# Shaping a nanobody against a DUF3303 protein

A phenylalanine near the end of a helix marks the site considered here on an Actinomycetes DUF3303 domain-containing protein. From that helix, the site continues through a short loop into a strand. Every structure and outcome below is computed, and no binding has been measured.

Target sequence: MKYVLQWTTRSRGSGQENLATMKRSLEVFSKWTPSATMLQFVSRVDGRGGFAVAETDDPTALAKDCAIFSPFLDFELYPVLDIQEGAATLQAAVDYNESR

Starting nanobody: EVKLVESGGGLVQPGGSLRLSCAASGFTGILLRMAWYRQTPGKQRDLVADISFILIAEYGDSVKGRFTISRDNTKNTVYLQMNSLKPEDTAVYYCTAYELRIRSPDPILYSWGQGTQVTVSS

Modelled complex:
Amino acid sequence: MKYVLQWTTRSRGSGQENLATMKRSLEVFSKWTPSATMLQFVSRVDGRGGFAVAETDDPTALAKDCAIFSPFLDFELYPVLDIQEGAATLQAAVDYNESR
Amino acid sequence: EVKLVESGGGLVQPGGSLRLSCAASGFTGILLRMAWYRQTPGKQRDLVADISFILIAEYGDSVKGRFTISRDNTKNTVYLQMNSLKPEDTAVYYCTAYELRIRSPDPILYSWGQGTQVTVSS
């Protein structure tokens, strides 16, 4: 199943505290083993966060990855469908309502 | 595929110095870590030194204070400066890379070079 992840950098401290958090997050990242296939993995140009498209059959493993970075990053996670599958789901709902 | 090309090995007298180099190419993702391992015949490969893409280094106990790992991210090259060499440092030295890959079912690729011989003897 595919997931879209959006994260933002936690920056609620002083400049020095935020720098320490940033440094620690990069250290964790340097030793990290992803649990999912990363189809897209990008950073915002403004440095405030990033986006990923991940594919896995194990959402618990993906949740563990998010938890590893949660001291440093705030995550939004969206289970998603390919657009063809999404459209087919909407058409099925139309058919259901029109048959009633 | 990732290619790791080592150079700088050779024969040196005790107390001497050598500098190993390893250039990485053919990667598609991020080389999160690069490292040097060494192996003597009949023994397991031992970690010598490891360096992250943010230049944080770790060393094996037997080389701490004598060896220095460094990394040039613009050339994707890792170096090992070996000072105060001892006969016990004689081994095949292997360059390694730990790659985070994109669009791969195996998100991590751990790669090894072919090795370079370092011999410390009179």

Numbering runs sequentially along each chain and follows no antibody scheme. In the starting model, the binder's Leu32 (CDR1), Phe53 (CDR2) and Leu100 (CDR3) gather around that phenylalanine, target Phe29. CDR2 also meets the helix's charged Glu27 and Lys31, while CDR3 covers the target's loop at Thr33 and Pro34 and follows its strand from Thr37 to Phe41. Each mutant is made from, and compared with, the current lead, meaning the best design so far.

## F53M/I102W

Mutant F53M/I102W has diminished predicted binding. In the current lead, binder Phe53 rests against target Phe29 and Ser30, and binder Ile102 against target Met38 and Phe41. The mutant cannot be placed reliably, so its contacts are unknown. Losing an aromatic ring on the helix or crowding the strand with tryptophan could each be responsible. The starting design stays.

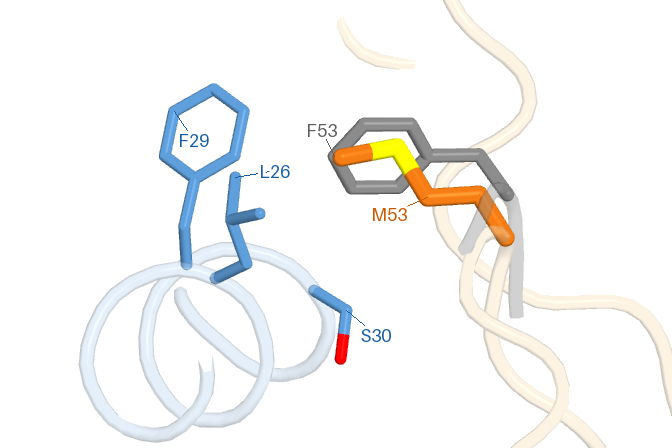
F53M beside target Leu26, Phe29 and Ser30, with the old side chain gray, the new one orange and target residues blue. These views use one predicted model apiece and draw its polar contacts as dashes; some don't hold up in repeat predictions, and the text doesn't count them.

## R103S/P107I

R103S/P107I is predicted to be detrimental to binding. In CDR3, Arg103 makes a backbone-to-backbone hydrogen bond with target Met38 and leans on Leu39, while binder Pro107 sits against target Pro34. No dependable pose emerges for the mutant. Serine offers less surface, and removing proline may loosen the loop, but the two effects cannot be separated. Neither replacement is kept.

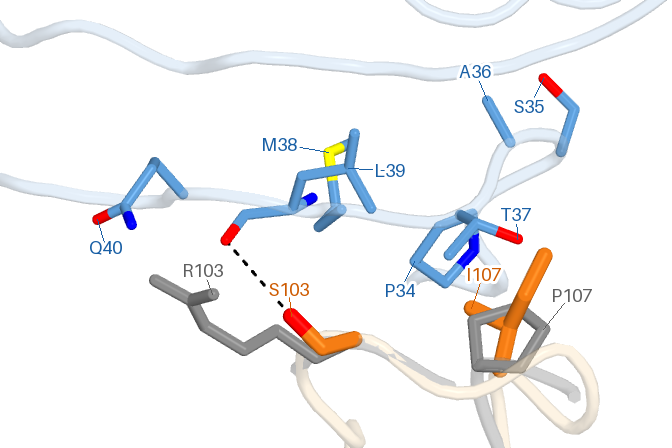
R103S and P107I along target residues Pro34 to Gln40.

## I30F

Variant I30F shows essentially no change in predicted affinity. Ile30 in CDR1 only grazes target Phe29, whereas the larger phenylalanine settles against it. An added contact, even between two aromatic residues, need not bring a net benefit. The current lead keeps Ile30.

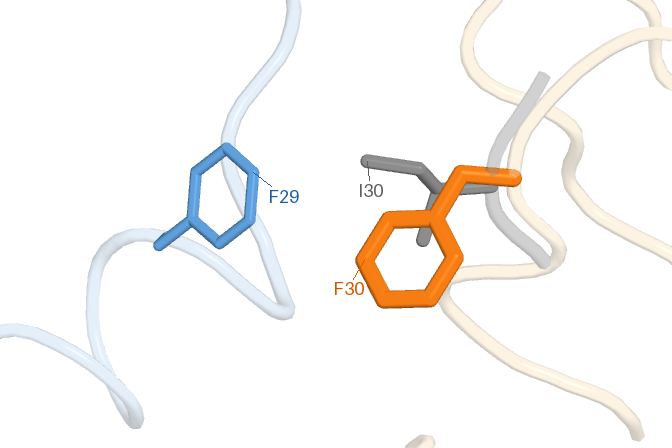
I30F next to target Phe29.

## I56T/R103G

For I56T/R103G, the takeaway is that predicted binding improves. Ile56 in CDR2 lies against target Glu27, while Thr56 has no persistent contact in this model. Binder Gly103 retains the backbone bond to target Met38 but gives up Leu39, and binder Ile102 loses its packing on Met38.

These losses do not explain a gain. Perhaps removing a hydrophobic group from beside a carboxylate helps, though neither replacement is tested alone. Both are carried forward.

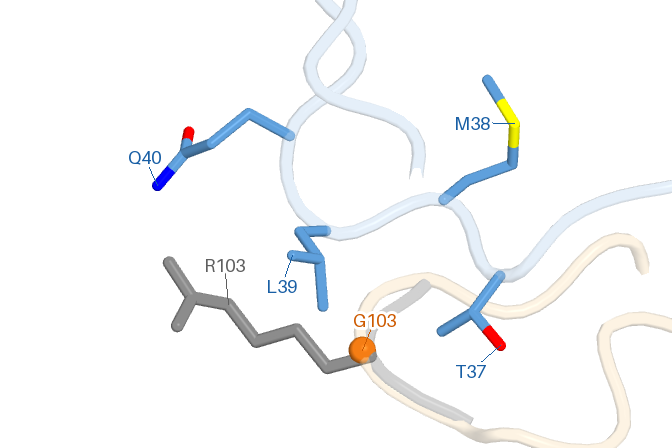
R103G beside target Thr37, Met38, Leu39 and Gln40.

## Y98R/G103R

Mutant Y98R/G103R has enhanced binding in the model. Tyr98 in CDR3 hydrogen-bonds to target Thr33 and the backbone of Trp32. Arg98 keeps both bonds, adds others to the backbones of target Ser30 and Lys31, and lies along Lys31. The end of a helix exposes carbonyl oxygens, which plausibly suit arginine's positive charge and multiple donors.

The binder's restored Arg103 meets target Leu39 again and bonds to its backbone. Elsewhere, binder Ser52 gains a hydrogen bond to target Glu27, and binder Leu100 loses a contact with target Trp32. The credit belongs to the pair, which forms the new current lead.

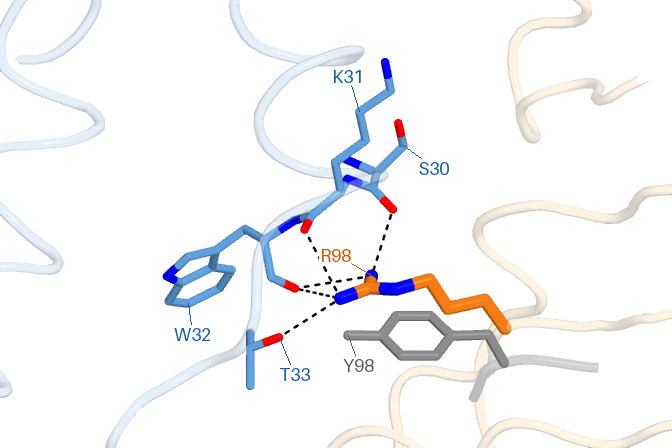
Y98R with target Ser30, Lys31, Trp32 and Thr33.

## T56D/R103Y

T56D/R103Y is expected to be detrimental to binding. In the current lead, Thr56 now touches and hydrogen-bonds to target Glu27. Asp56 instead puts a negative charge near that glutamate, and binder Ser52 and Ile54 lose their contacts with it too. Binder Tyr103 reproduces arginine's contacts with target Met38 and Leu39, making charge repulsion the likelier cause. The pair is dropped.

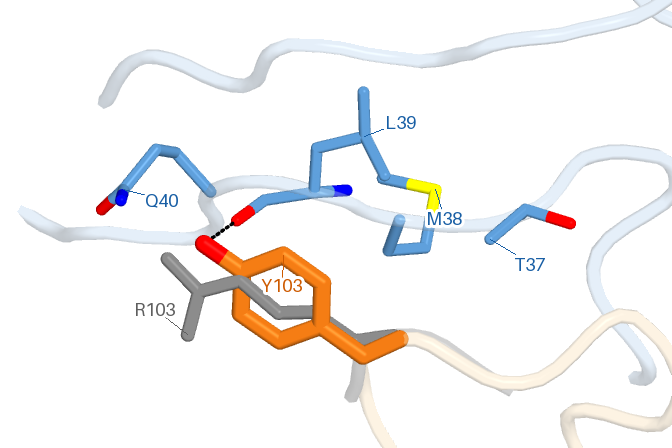
R103Y along target residues Thr37 to Gln40.

## S104T

Variant S104T shows a gain in predicted affinity. Both serine and threonine at this CDR3 position only brush target Thr37, so the contacts offer no explanation. Threonine's branch close to the backbone may help steady the loop. Thr104 joins the current lead.

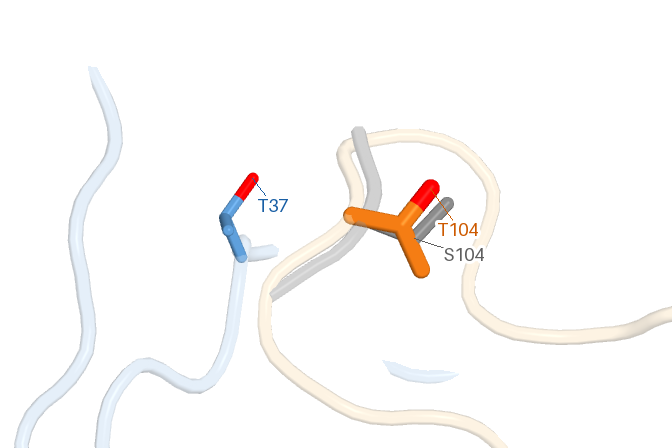
S104T beside target Thr37.

## I54F

With I54F, predicted binding holds about steady. Ile54 in CDR2 covers target Leu26 and Glu27. Phe54 keeps Leu26 but turns toward target Phe29 and Ser30, while its binder neighbour Phe53 loses contact with all three. One ring seems simply to take over the other's job. Ile54 stays.

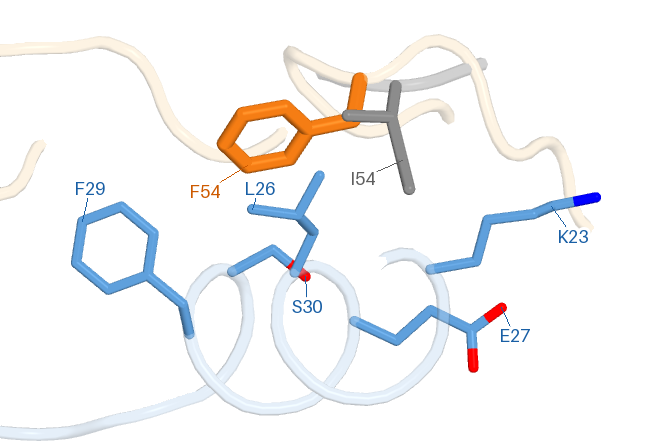
I54F among target Lys23, Leu26, Glu27, Phe29 and Ser30.

## R98N

Mutant R98N has diminished computed binding. Binder Arg98 bonds to the backbones of target Ser30, Lys31 and Trp32 and to Thr33, whereas Asn98 makes no lasting contact. Asparagine can donate hydrogen bonds, but it is uncharged and probably too short to reach these acceptors. Arg98 is retained.

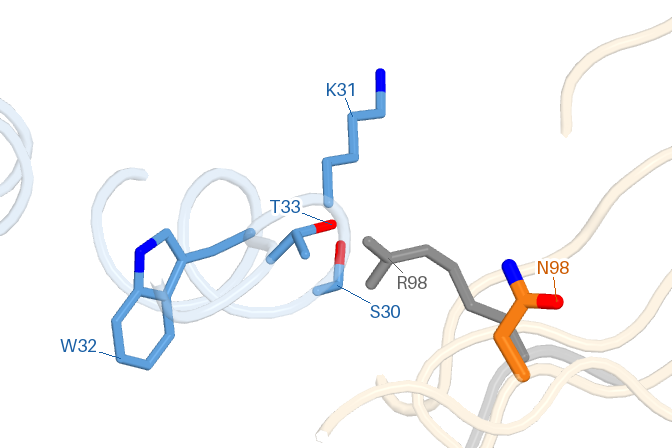
R98N facing target residues Ser30 to Thr33.

## S52I/P107Q

S52I/P107Q is predicted to be strongly detrimental to binding. In CDR2, Ile52 trades serine's hydrogen bond to target Glu27 for packing against Glu27 and Ser30. Binder Arg33 loses the salt bridge it has by now formed with Glu27, along with its hydrogen bond and packing at target Ser30.

In CDR3, Gln107 leaves proline's place on target Pro34, bonds to the backbones of Ala36 and Met38, and touches Thr37 and Met38. Binder Leu55 also picks up target Leu26. These additions apparently cannot offset a disrupted polar network, the missing proline, or both. Neither replacement is kept.

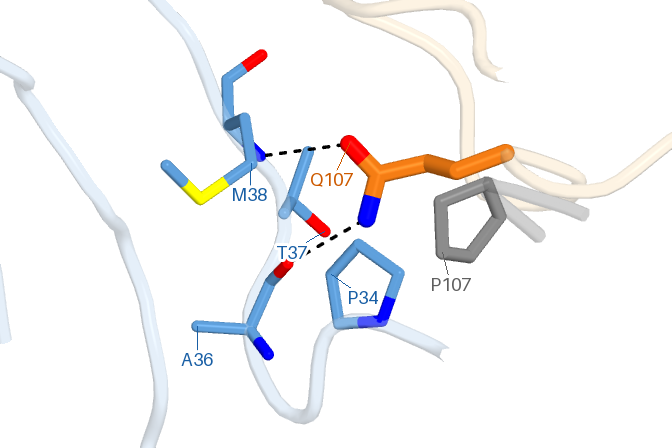
P107Q with target Pro34, Ala36, Thr37 and Met38.

## R98Y

Variant R98Y shows a large loss in predicted affinity. Of arginine's bonds around the helix end, tyrosine keeps only the one to target Thr33. Binder Arg33 and Ser52 also release target Glu27, and binder Phe53 leaves target Leu26, although binder Thr104 gains a backbone hydrogen bond with target Thr37. This single reversion isolates the value of Arg98, which stays, and suggests that it helps seat the other loops.

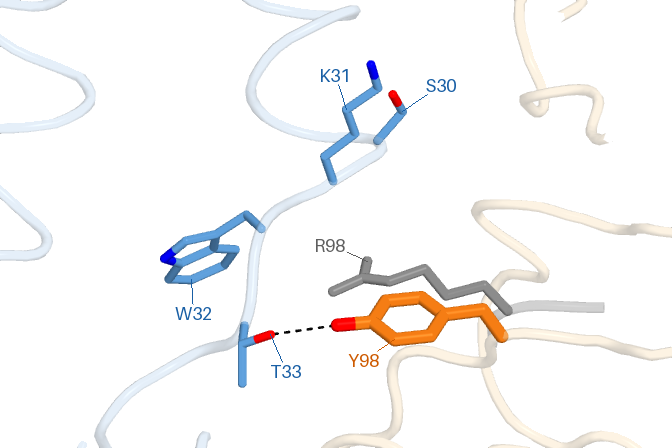
R98Y beside target Ser30, Lys31, Trp32 and Thr33.

## E58N/T104S

For E58N/T104S, the takeaway is that modelled binding deteriorates. Glu58 in CDR2 forms a salt bridge with target Lys31, while neutral Asn58 finds no stable partner. Binder position 104 skims target Thr37 either way. The lost charge pair probably matters, but this mutant also undoes the favorable S104T, so both may contribute. The current lead is unchanged.

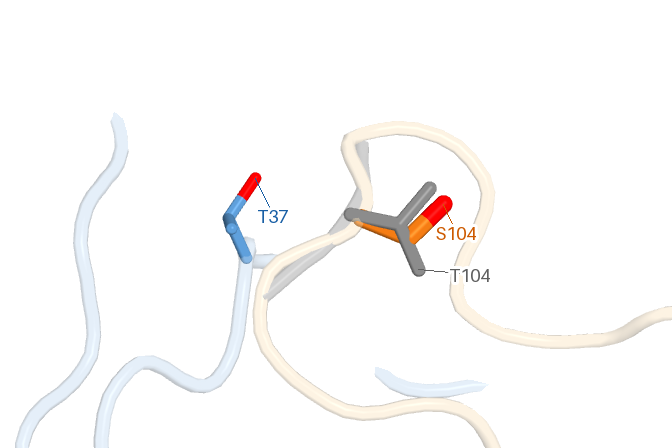
T104S next to target Thr37.

## P105L/P107E

Mutant P105L/P107E has greatly diminished predicted binding. In the current lead's CDR3, Pro105 lightly touches target Thr37 and Pro107 rests on target Pro34. The mutant's placement is too uncertain to assign contacts. Proline restricts backbone motion, so removing two may cost the loop its shape. Both prolines stay.

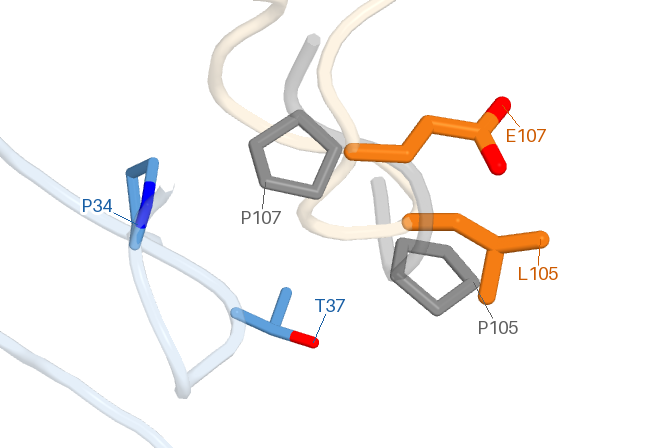
P105L and P107E near target Pro34 and Thr37.

## F53I/R103D

F53I/R103D is expected to be highly detrimental to binding. Binder Phe53 spans target Leu26, Phe29 and Ser30, and Ile53 holds none of them consistently. Binder Asp103 preserves the backbone bond to target Met38 but loses both the packing and the hydrogen bond at Leu39. Shorter side chains seem to weaken the fit on helix and strand together, in unknown proportions. The pair is dropped.

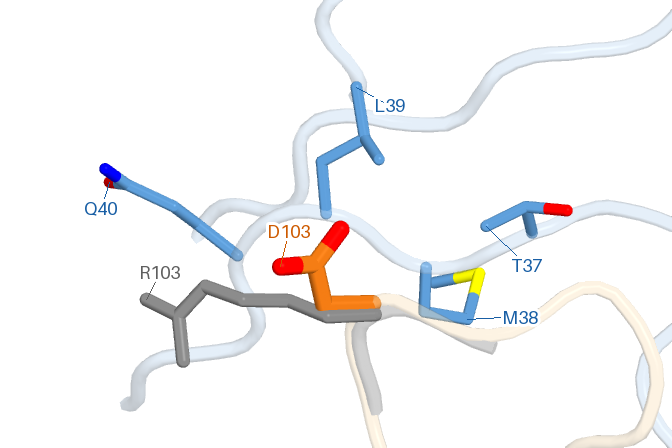
R103D beside target Thr37, Met38, Leu39 and Gln40.

## T104L

Variant T104L shows a loss in computed affinity. Binder Leu104, like threonine, makes only glancing contact with target Thr37, so again the contacts are uninformative. Threonine outranks both smaller serine and larger leucine, perhaps because it combines a hydroxyl with a compact, branched shape. Thr104 remains.

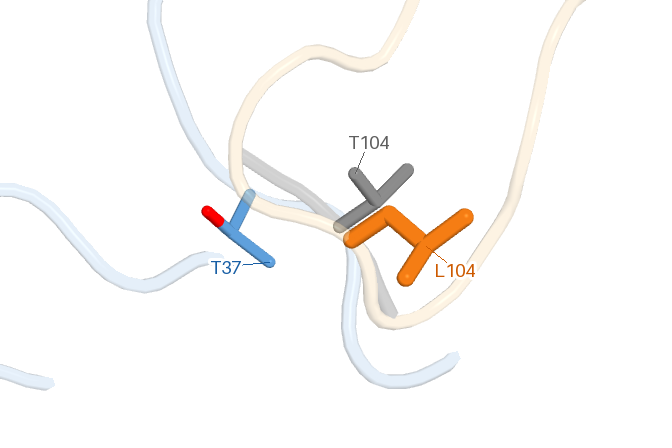
T104L near target Thr37.

## L32F/I108V

With L32F/I108V, predicted binding deteriorates sharply. Phe32 in CDR1 touches target Phe29 and Ser30, as leucine does. In CDR3, shortening Ile108 to valine preserves contact with target Thr33 but forfeits Pro34. Binder Phe53 also loses target Phe29, and binder Leu100 loses target Phe41. Extra bulk at one position or a gap at the other may unsettle the shared hydrophobic patch. Neither replacement is adopted.

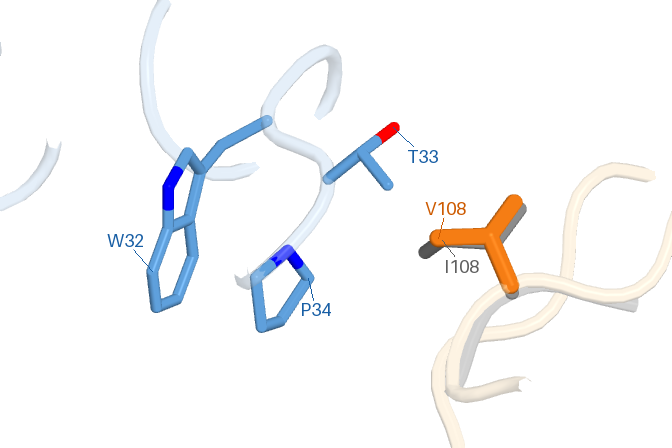
I108V with target Trp32, Thr33 and Pro34.

## P105L/I108H

Mutant P105L/I108H has severely diminished binding in the model. Binder Pro105 scarcely reaches target Thr37, while binder Ile108 fits against target Thr33 and Pro34. The mutant yields no trustworthy pose to compare. A looser loop or a polar ring in place of isoleucine could account for the result. The current lead stands.

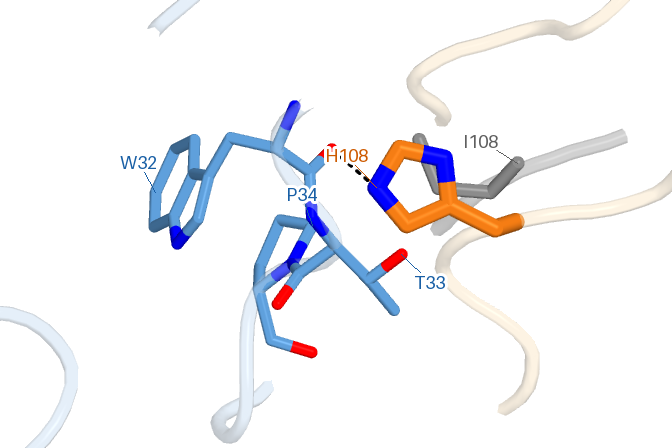
I108H beside target Trp32, Thr33 and Pro34.

## R98V

R98V is predicted to be detrimental to binding. Valine is short and has no side-chain donors, and it maintains none of arginine's contacts with target Ser30 through Thr33. Binder Arg33, Ser52 and Thr56 each lose an interaction with target Glu27 as well, again suggesting that position 98 influences the wider fit. Arg98 is kept.

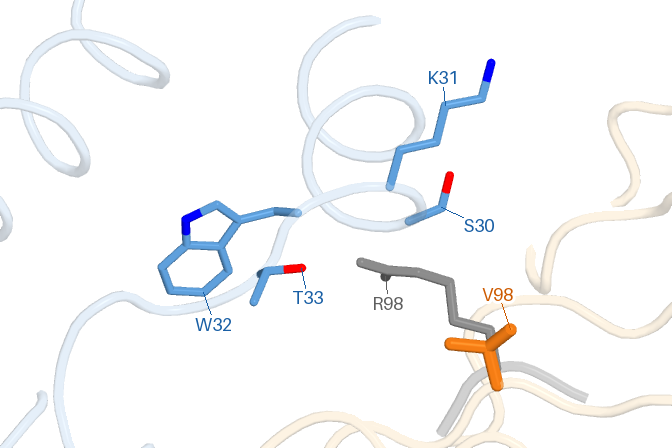
R98V facing target residues Ser30 to Thr33.

## The final design: I56T/Y98R/S104T

The best design overall carries I56T/Y98R/S104T, with position 103 back at its original arginine. Its predicted binding is far better than that of the start, and the modelled interface is moderately confident.

Final sequence: EVKLVESGGGLVQPGGSLRLSCAASGFTGILLRMAWYRQTPGKQRDLVADISFILTAEYGDSVKGRFTISRDNTKNTVYLQMNSLKPEDTAVYYCTARELRIRTPDPILYSWGQGTQVTVSS

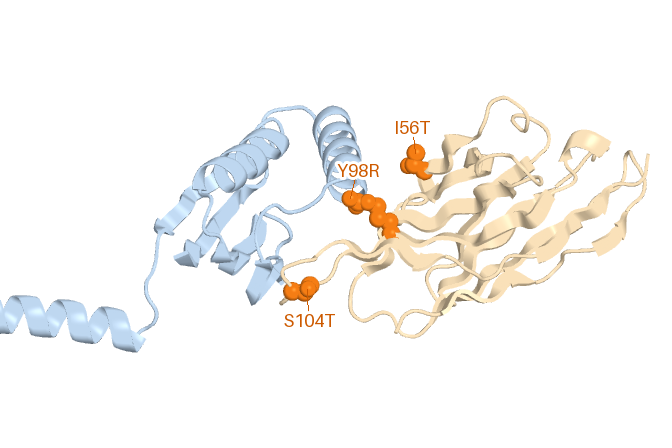
The whole final complex, with the target pale blue, the binder pale orange and the side chains from I56T/Y98R/S104T as orange spheres.

## What this target wants from a binder

At the end of the target helix, the predictions favor a long, positively charged hydrogen-bond donor. Arginine at binder position 98 outranks asparagine, valine and especially tyrosine in direct comparisons. The helix's charged residues are best met by complementary partners: binder Arg33, Ser52 and Thr56 around target Glu27, and binder Glu58 opposite target Lys31.

The favored hydrophobic surface places binder Leu32, Phe53 and Leu100 around target Phe29, with binder Ile54 on target Leu26 and binder Ile102 on target Met38 and Phe41. The binder's Pro107 and Ile108 cover target Pro34. Along the strand, binder position 103 bonds to target Met38 through its backbone with several different side chains, although reaching Leu39 seems to take a large one. Threonine is preferred at binder position 104, for reasons the contacts do not reveal.

The predictions argue against an acid or added hydrophobic bulk beside target Glu27, against removing the CDR3 prolines, and against resizing the binder's hydrophobic residues at 32, 53, 102 and 108. These cautions come from paired replacements, so each is less certain than the preferences at 98 and 104. Adding an aromatic ring at binder position 30 or 54 is tolerated but brings no predicted gain.